# Minibinder substitutions against Na+/H+ antiporter subunit E

The target is Na+/H+ antiporter subunit E from Bacteroidota.

Target sequence: MTNQLFTNIMLTLIWVMLSGNTSIPNFGFGFALGFVILYLTVRGIDNRRYFYRVPRMIRFILRYIYEMLKANLQVARSILMRRMDVAPAIIKYPLEAKTDFEITMLSNIISLTPGTLVMDISDDKKVMYIHTLYYKDKDSFIKYIRLNLEIKLLEVIR

Starting minibinder: SKKIIKKHLKEQSKLAKKMWKAILKAIKEADDDDDDDRFATKIKILLIDHKYKKKMQKKMVEFFAEMAKEAASQ

Predicted complex (target, then binder):
Amino acid sequence: MTNQLFTNIMLTLIWVMLSGNTSIPNFGFGFALGFVILYLTVRGIDNRRYFYRVPRMIRFILRYIYEMLKANLQVARSILMRRMDVAPAIIKYPLEAKTDFEITMLSNIISLTPGTLVMDISDDKKVMYIHTLYYKDKDSFIKYIRLNLEIKLLEVIR
Amino acid sequence: SKKIIKKHLKEQSKLAKKMWKAILKAIKEADDDDDDDRFATKIKILLIDHKYKKKMQKKMVEFFAEMAKEAASQ
């Protein structure tokens, strides 16, 4: 697991450096390319564990790209209509993620999503404080993050 | 890797707090009675969000580079 993951991450970083683009879609594209290269060239038991997780990861990446496109479209529509409903708020999000790695990956994904950013994580790691620019309703915000980001991420990691 | 994770989360929180303070300052300086000023303030807030998101992206790349380096040294 670690060696194949390391190699794929290195290929991703090389791709990102060559393209000069640090956006999430470009990072995801580089990771997918690295996976295909590794799949075609790699043999062994450790490689099997890595390849069992990749269909889940691909599904997560595709869903994340869809959510990013939807968010970008919402911003563009708001500007065109001059109805930019910017309502900054900090929301207390109850975590289901348990490990430091799970929480860190979720934090990265939320922080790269337009209009959201992780402010802090509680000392007991049960709560994440998330800043949002588009606050309408606490329950709707929590449901969005849980169903579209956290649950999908945990399906990939676990 | 816990040291790398803790460093990353601390740096992320630091940037998030700076962004929040900048957003609050922009809101405090805005004239809420002027519709054009309200719209201009919303654009300013989005530009602040973009600026700090670019900085966060750089920190994320650094995080993954450090994690990869640690894995290679094992």

Every structure and binding outcome here is a computational prediction, and none comes from an assay.

## Hydrophobic contacts along both helices

The first variant is I43H, in the binder's helix 2, where I43 rests against target M84. Should the binder carry this substitution, its predicted affinity holds steady. The histidine finds no stable partner, which suggests that the isoleucine's contact contributes little. The starting design remains the current lead.

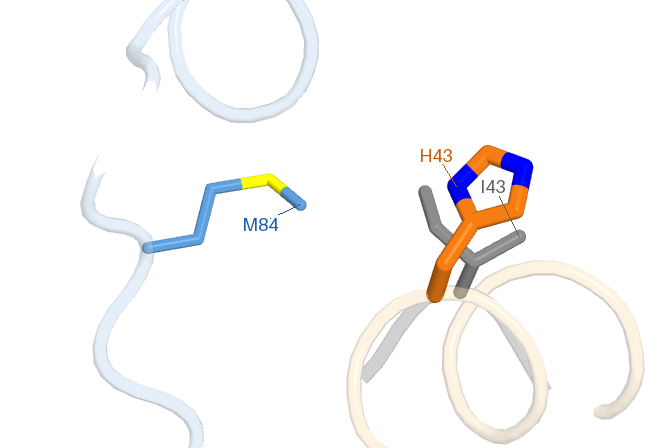
Binder substitution I43H beside target M84, with the old side chain in gray, the new one in orange and target residues in blue. Here and below, any dashes link polar atoms that lie close in one sampled model; the description keeps to bonds found in a majority of the models.

Next is I5L/A71V. Binder I5, in helix 1, lies against target D100 and T104, while A71, in helix 2, only grazes target T2 and F6. Here the pair keeps predicted binding steady and is not retained. L5 additionally reaches target F101 and V71 settles against target F6, but binder I45 loses target V86. Extra hydrophobic contact at these ends of the helices brings no evident net gain.

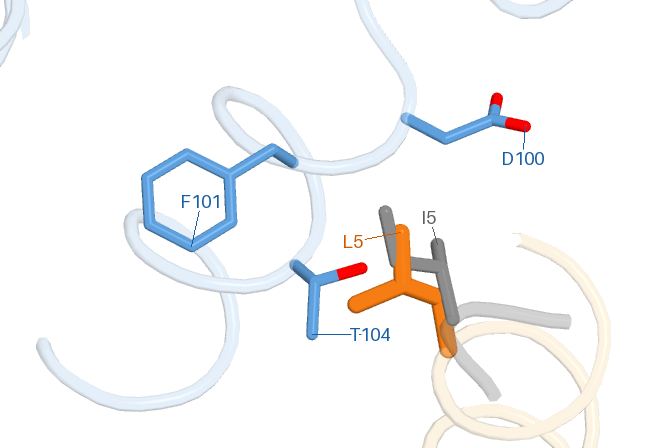
Binder I5L with target D100, F101 and T104.

L46F changes a helix 2 leucine that contacts target M84. The predicted change in binding is an increase, and this variant becomes the current lead. The phenylalanine lies against V75 and I79 on a target helix, and its larger ring probably covers a hydrophobic patch that leucine does not reach. Elsewhere, binder I23 gains target L133 and binder D35 forms a salt bridge with target R82, although binder K42 and K53 each give up a packing contact.

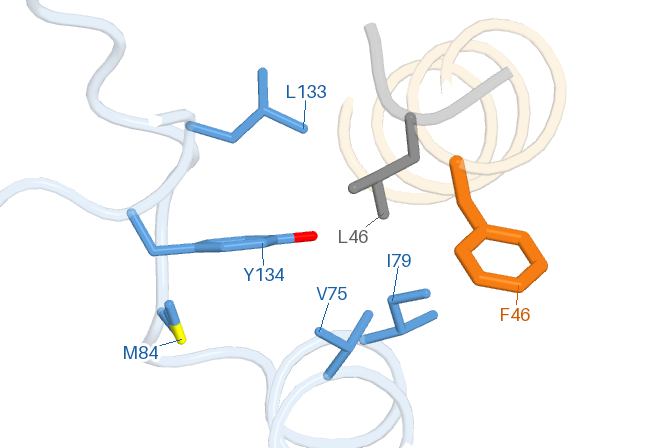
Binder L46F with target V75, I79, M84, L133 and Y134.

## The middle of helix 1

In Q12H/S73K, the binder's Q12 hydrogen-bonds to target S107 and N108, while S73, at the end of helix 2, has no consistent partner. Judged against the current lead, this variant's predicted hold on the target is looser, so it is dropped. H12 bonds instead to target S111 and the backbone of V118, K73 makes no lasting contact, and the salt bridge from binder D35 disappears. A rigid ring may be a poor replacement for glutamine's flexible amide at this polar site, though the two substitutions are not tested separately.

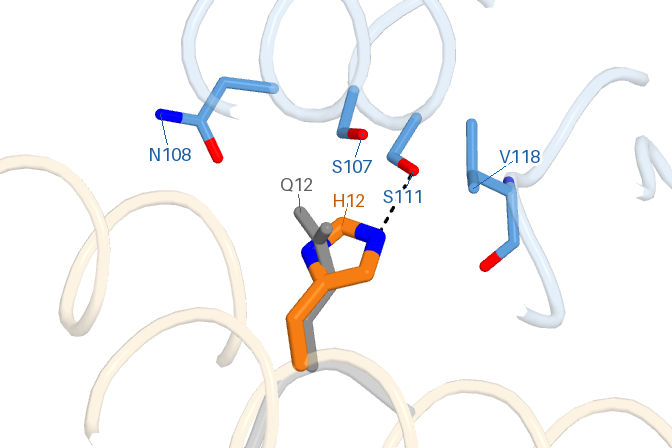
Binder Q12H with target S107, N108, S111 and V118.

M19Q/W20A alters neighbors in helix 1. Binder M19 touches target L117, and W20 spreads across target P88, I90, M119 and H131. With both substitutions, affinity is expected to rise, and the variant takes over as the current lead. Q19 keeps L117, A20 touches only M119, and binder K17 now also meets M119. Relief of crowding by the tryptophan might let the helix sit better on the target's strands, but the contacts alone do not explain the gain, and neither substitution can take the credit.

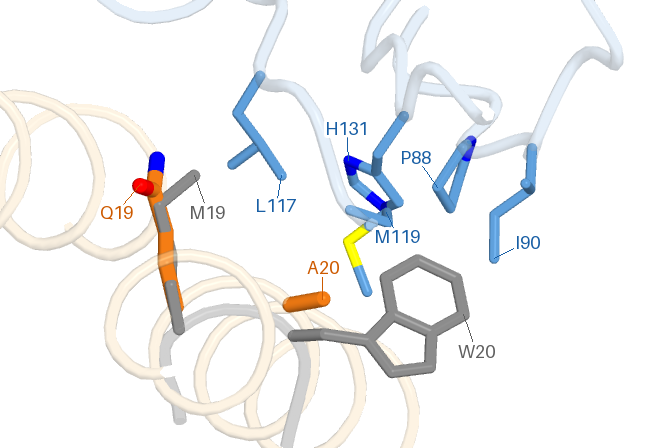
Binder W20A and M19Q with target P88, I90, L117, M119 and H131.

## Facing the target's loops and strands

K42N/Q57M changes two helix 2 positions. Binder K42 hydrogen-bonds to the backbone of target S78, M81 and R83, lies against S78, I79 and M84, and forms a salt bridge with D85. Binder Q57 touches target L112. Here the pair raises predicted binding and is carried forward. N42 keeps I79 and bonds to the backbone of M84, while M57 offers L112 a more hydrophobic partner. Binder D36 and F39 also engage target R82, as binder R38 and T41 release M84. A better seating of this target loop is plausible, but either substitution could be responsible.

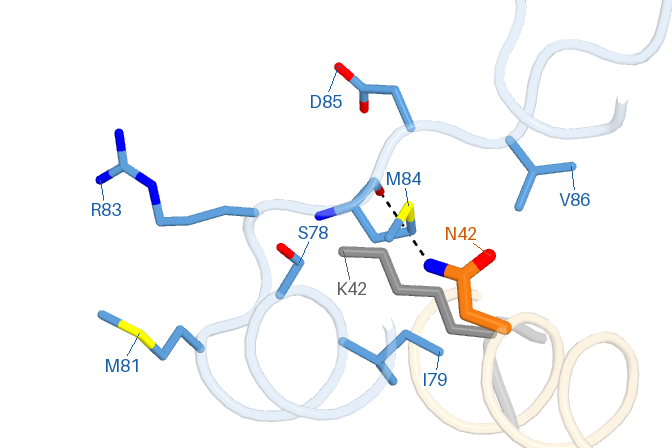
Binder K42N with target S78, I79, M81, R83, M84, D85 and V86.

A16L/I27A enlarges one helix 1 side chain and shrinks another. Binder A16 sits against target L117 and M119, and I27 against target P88. The predicted change in binding is a large decrease, and the variant is discarded. L16 contacts L117 and V118, while A27 loses its partner. Binder S13 also loses its hydrogen bond to the M119 backbone, and binder L9 leaves target I121. The leucine may wedge the helix off the target strand, although the missing P88 contact could matter too.

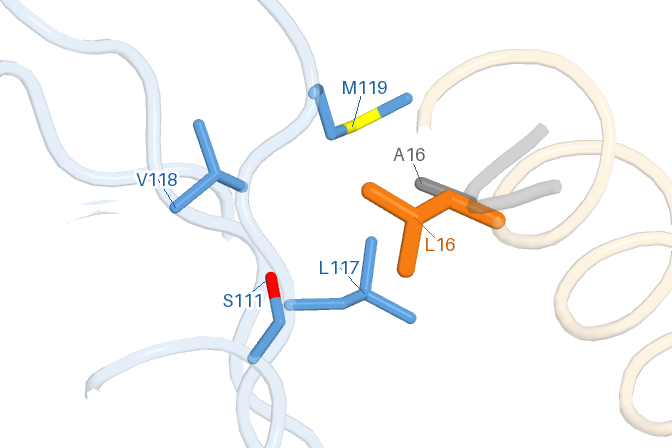
Binder A16L with target S111, L117, V118 and M119.

D49A/A68L lies in helix 2. Binder D49 hydrogen-bonds to the backbone of target G115 and touches L133, while A68 meets target F6. Against the current lead, the modelled hold is looser, so neither substitution is kept. A49 cannot make the hydrogen bond and only brushes L133, and L68 contacts target I9 instead of F6. Binder F39 and N42 lose target L80 and I79, respectively. Removing a polar anchor on the target's backbone is a likely cost, but it cannot be separated from the effect of A68L.

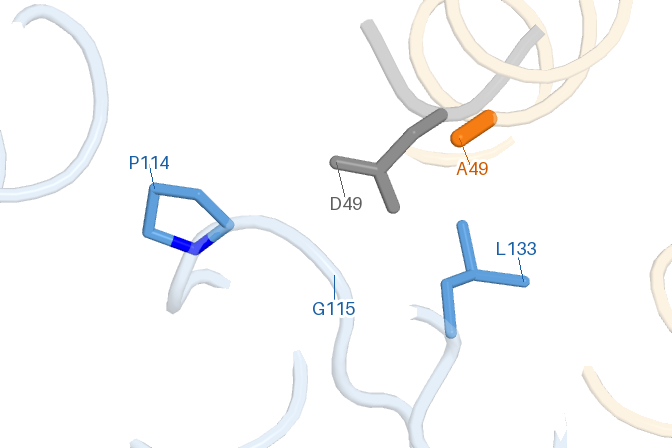
Binder D49A with target P114, G115 and L133.

## Around target S111, M119 and R82

M56L replaces a helix 2 methionine that leans on target S111. Should the binder carry it, affinity is predicted to stay level, and the current lead stands. The leucine touches both S111 and L112, while binder A20 loses target M119. Either hydrophobic side chain seems adequate here.

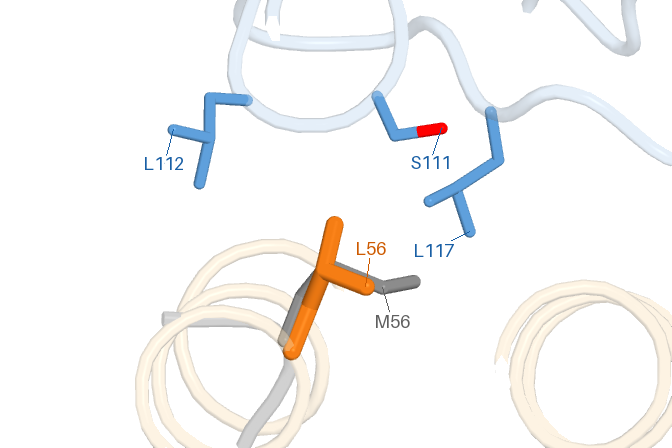
Binder M56L with target S111, L112 and L117.

K17E reverses the charge of a helix 1 residue that only skims target M119. Here computed binding is about unchanged, and the lysine stays. The glutamate skims M119 just as lightly, and binder M57 picks up target I24. With no charged partner on the target, the sign of the charge probably matters little.

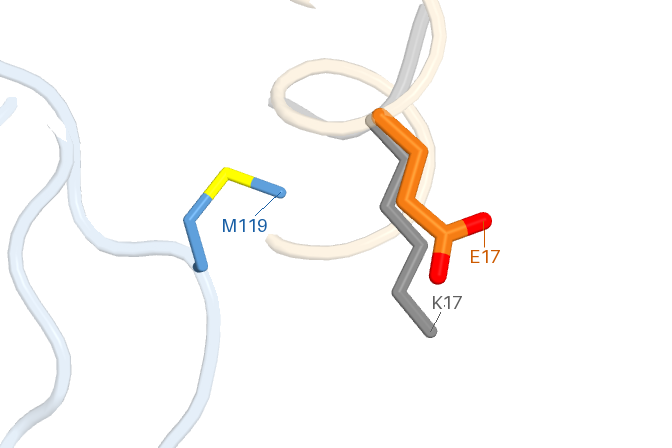
Binder K17E beside target M119.

F39D/M60N makes two hydrophobic helix 2 residues polar. Binder F39 covers target I79, L80 and R82, and M60 lies on target N108 and L112. The predicted effect on binding is a decrease, and the pair is set aside. D39 forms a salt bridge with R82 but abandons I79 and L80, while binder D36 loses its own bridge to R82. N60 keeps only N108. The variant appears to trade one salt bridge for another while giving up hydrophobic packing at both sites.

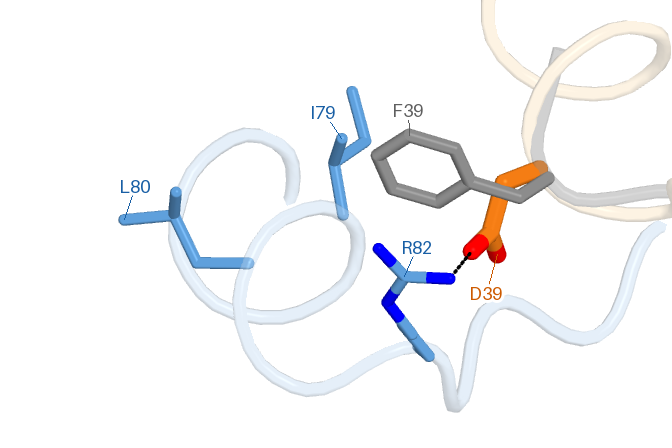
Binder F39D with target I79, L80 and R82.

## Helix 2 along the target's loops

I45A trims a binder side chain that contacts target V86 and L133. Compared with the current lead, the predicted hold is firmer, and the substitution is adopted. A45 keeps V86, while helix 1 gains contacts: binder A20 with target H131, I23 with P88, and I27 with V86. Binder F39 loses target I79. The smaller residue probably leaves room for the target's loop to settle against both helices.

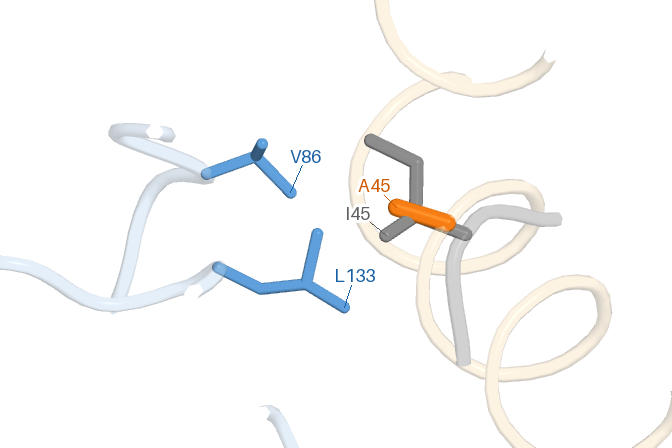
Binder I45A with target V86 and L133.

K53Y replaces a binder lysine that hydrogen-bonds to the backbone of target S111, T113 and T116 and lies along S111 to T113. With this substitution, predicted affinity falls sharply, so the lysine is kept. The tyrosine touches only L112 and makes none of those bonds. Lysine's ammonium group likely caps the backbone carbonyls exposed where the target helix ends and turns into a loop, an arrangement that a bulky, uncharged ring cannot reproduce.

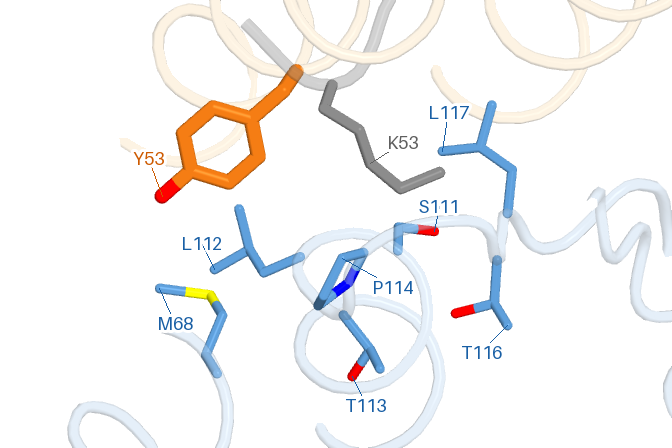
Binder K53Y with target M68, S111, L112, T113, P114, T116 and L117.

N42K restores the binder's original lysine. In the current lead, N42 touches target I79 and D85, and hydrogen-bonds to D85 and to the backbone of M84 and V86. Here the reversal lowers predicted binding and is not kept. K42 forms a salt bridge with D85 and retains the M84 bond, but loses the bond to V86, and binder F46 loses target A76. The short amide, both a donor and an acceptor, seems to fit this loop better. This single change also suggests that N42 contributed to the earlier gain from K42N/Q57M.

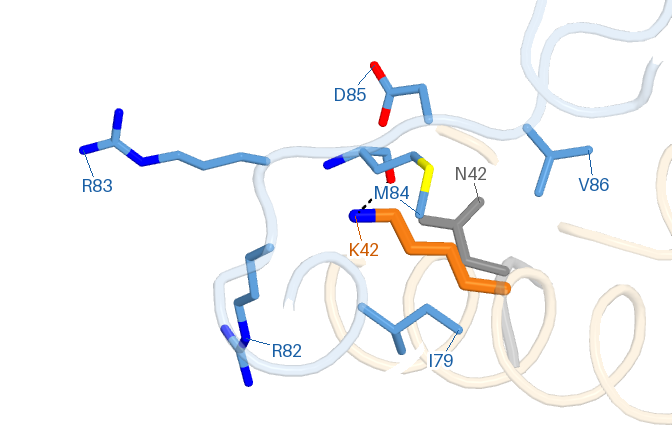
Binder N42K with target I79, R82, R83, M84, D85 and V86.

## Helix 1 and outlying positions

A16N returns to the binder alanine that sits against target L117 and M119. The computed change in binding is a decrease, and the alanine stays. N16 hydrogen-bonds to target S111 and the backbone of V118 and still touches L117, but no longer M119. Binder K53 loses its bond to target T113, and binder I23 and A45 lose target P88 and V86. Both variants with a larger residue at 16 fare worse, one polar and one hydrophobic, which points to limited space.

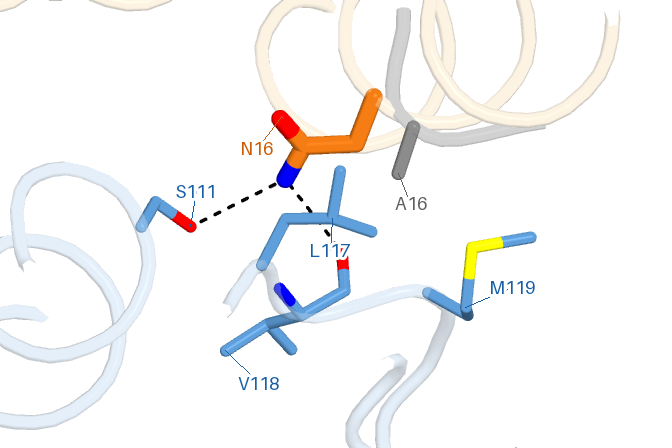
Binder A16N with target S111, L117, V118 and M119.

K69A removes a lysine late in the binder's helix 2 that has no regular contact with the target. Judged against the current lead, the predicted hold is neither firmer nor looser, and the variant is not adopted. The alanine is equally uninvolved, consistent with a position outside the interface, though binder N42 adds a contact with target V86.

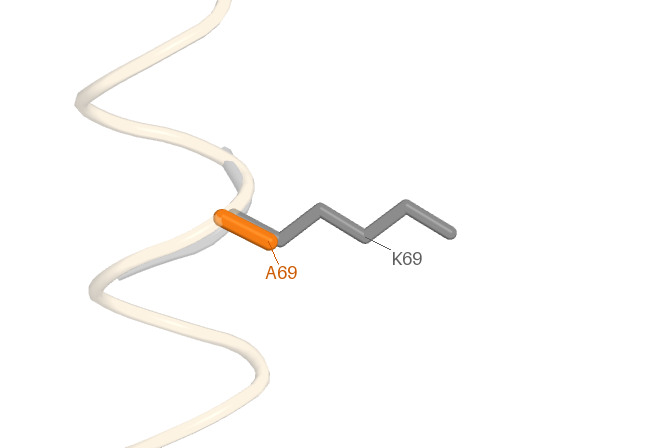
Binder K69A, with no target residue close enough to be drawn.

In I5M/A30S, binder I5 touches target D100, while A30, in the loop between the helices, has no stable partner. Should the binder carry both, its expected affinity holds steady, leaving the current lead in place. M5 extends to target F101 and T104, and S30 stays clear of the target. As with leucine at position 5, reaching F101 brings no apparent benefit.

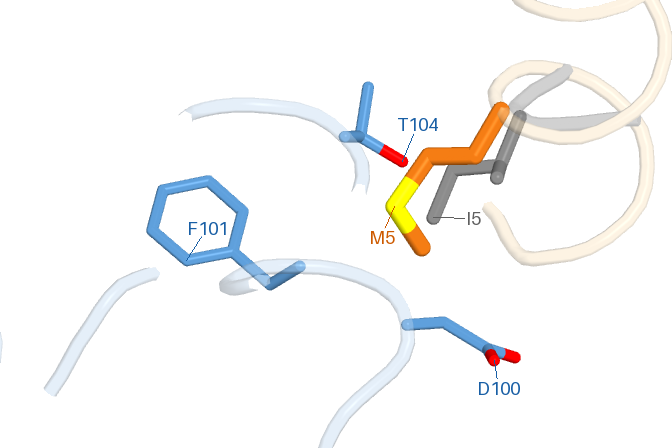
Binder I5M with target D100, F101 and T104.

## The whole interface

The best design carries M19Q/W20A/K42N/I45A/L46F/Q57M. It is predicted to bind far better than the starting design, and its interface is modelled with confidence.

Final minibinder: SKKIIKKHLKEQSKLAKKQAKAILKAIKEADDDDDDDRFATNIKAFLIDHKYKKKMMKKMVEFFAEMAKEAASQ

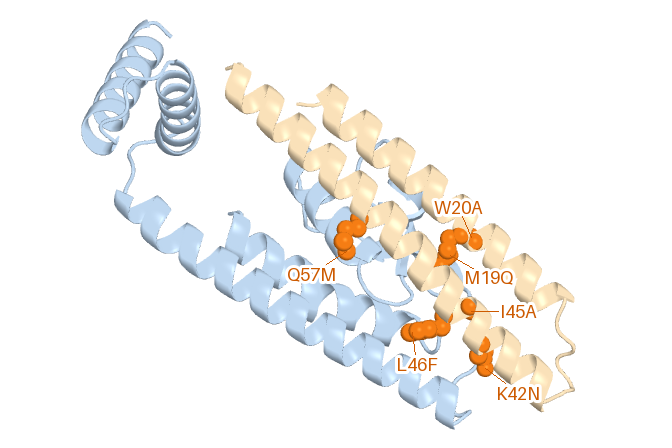
The final complex, with the target in pale blue, the binder in pale orange and the side chains that differ from the start as orange spheres.

The predictions favor polar side chains that bond to the target's loop backbone. The clearest are lysine at binder position 53, facing target S111, T113 and T116, and asparagine at 42, facing M84 to V86. Binder D49 at target G115 and Q12 at target S107 and N108 also appear worth keeping, though each is changed only as part of a pair.

On the target's hydrophobic patches, the predictions favor an aromatic ring at binder position 46, against V75, A76 and I79. Paired substitutions also support nonpolar residues at binder 39, beside target L80 and R82, and at binder 60, beside target L112. Where the chains come close, small is preferred: alanine at binder 16, against target L117 and M119, and at binder 45, against target V86. Binder Q19 and A20 are favored as a pair, while binder positions 5, 17, 43, 56 and 69 tolerate the alternatives tried.

The changes to avoid, on these predictions, are added bulk at binder 16, a ring in place of the lysine at 53, and new salt bridges that come at the expense of hydrophobic packing or backbone hydrogen bonds.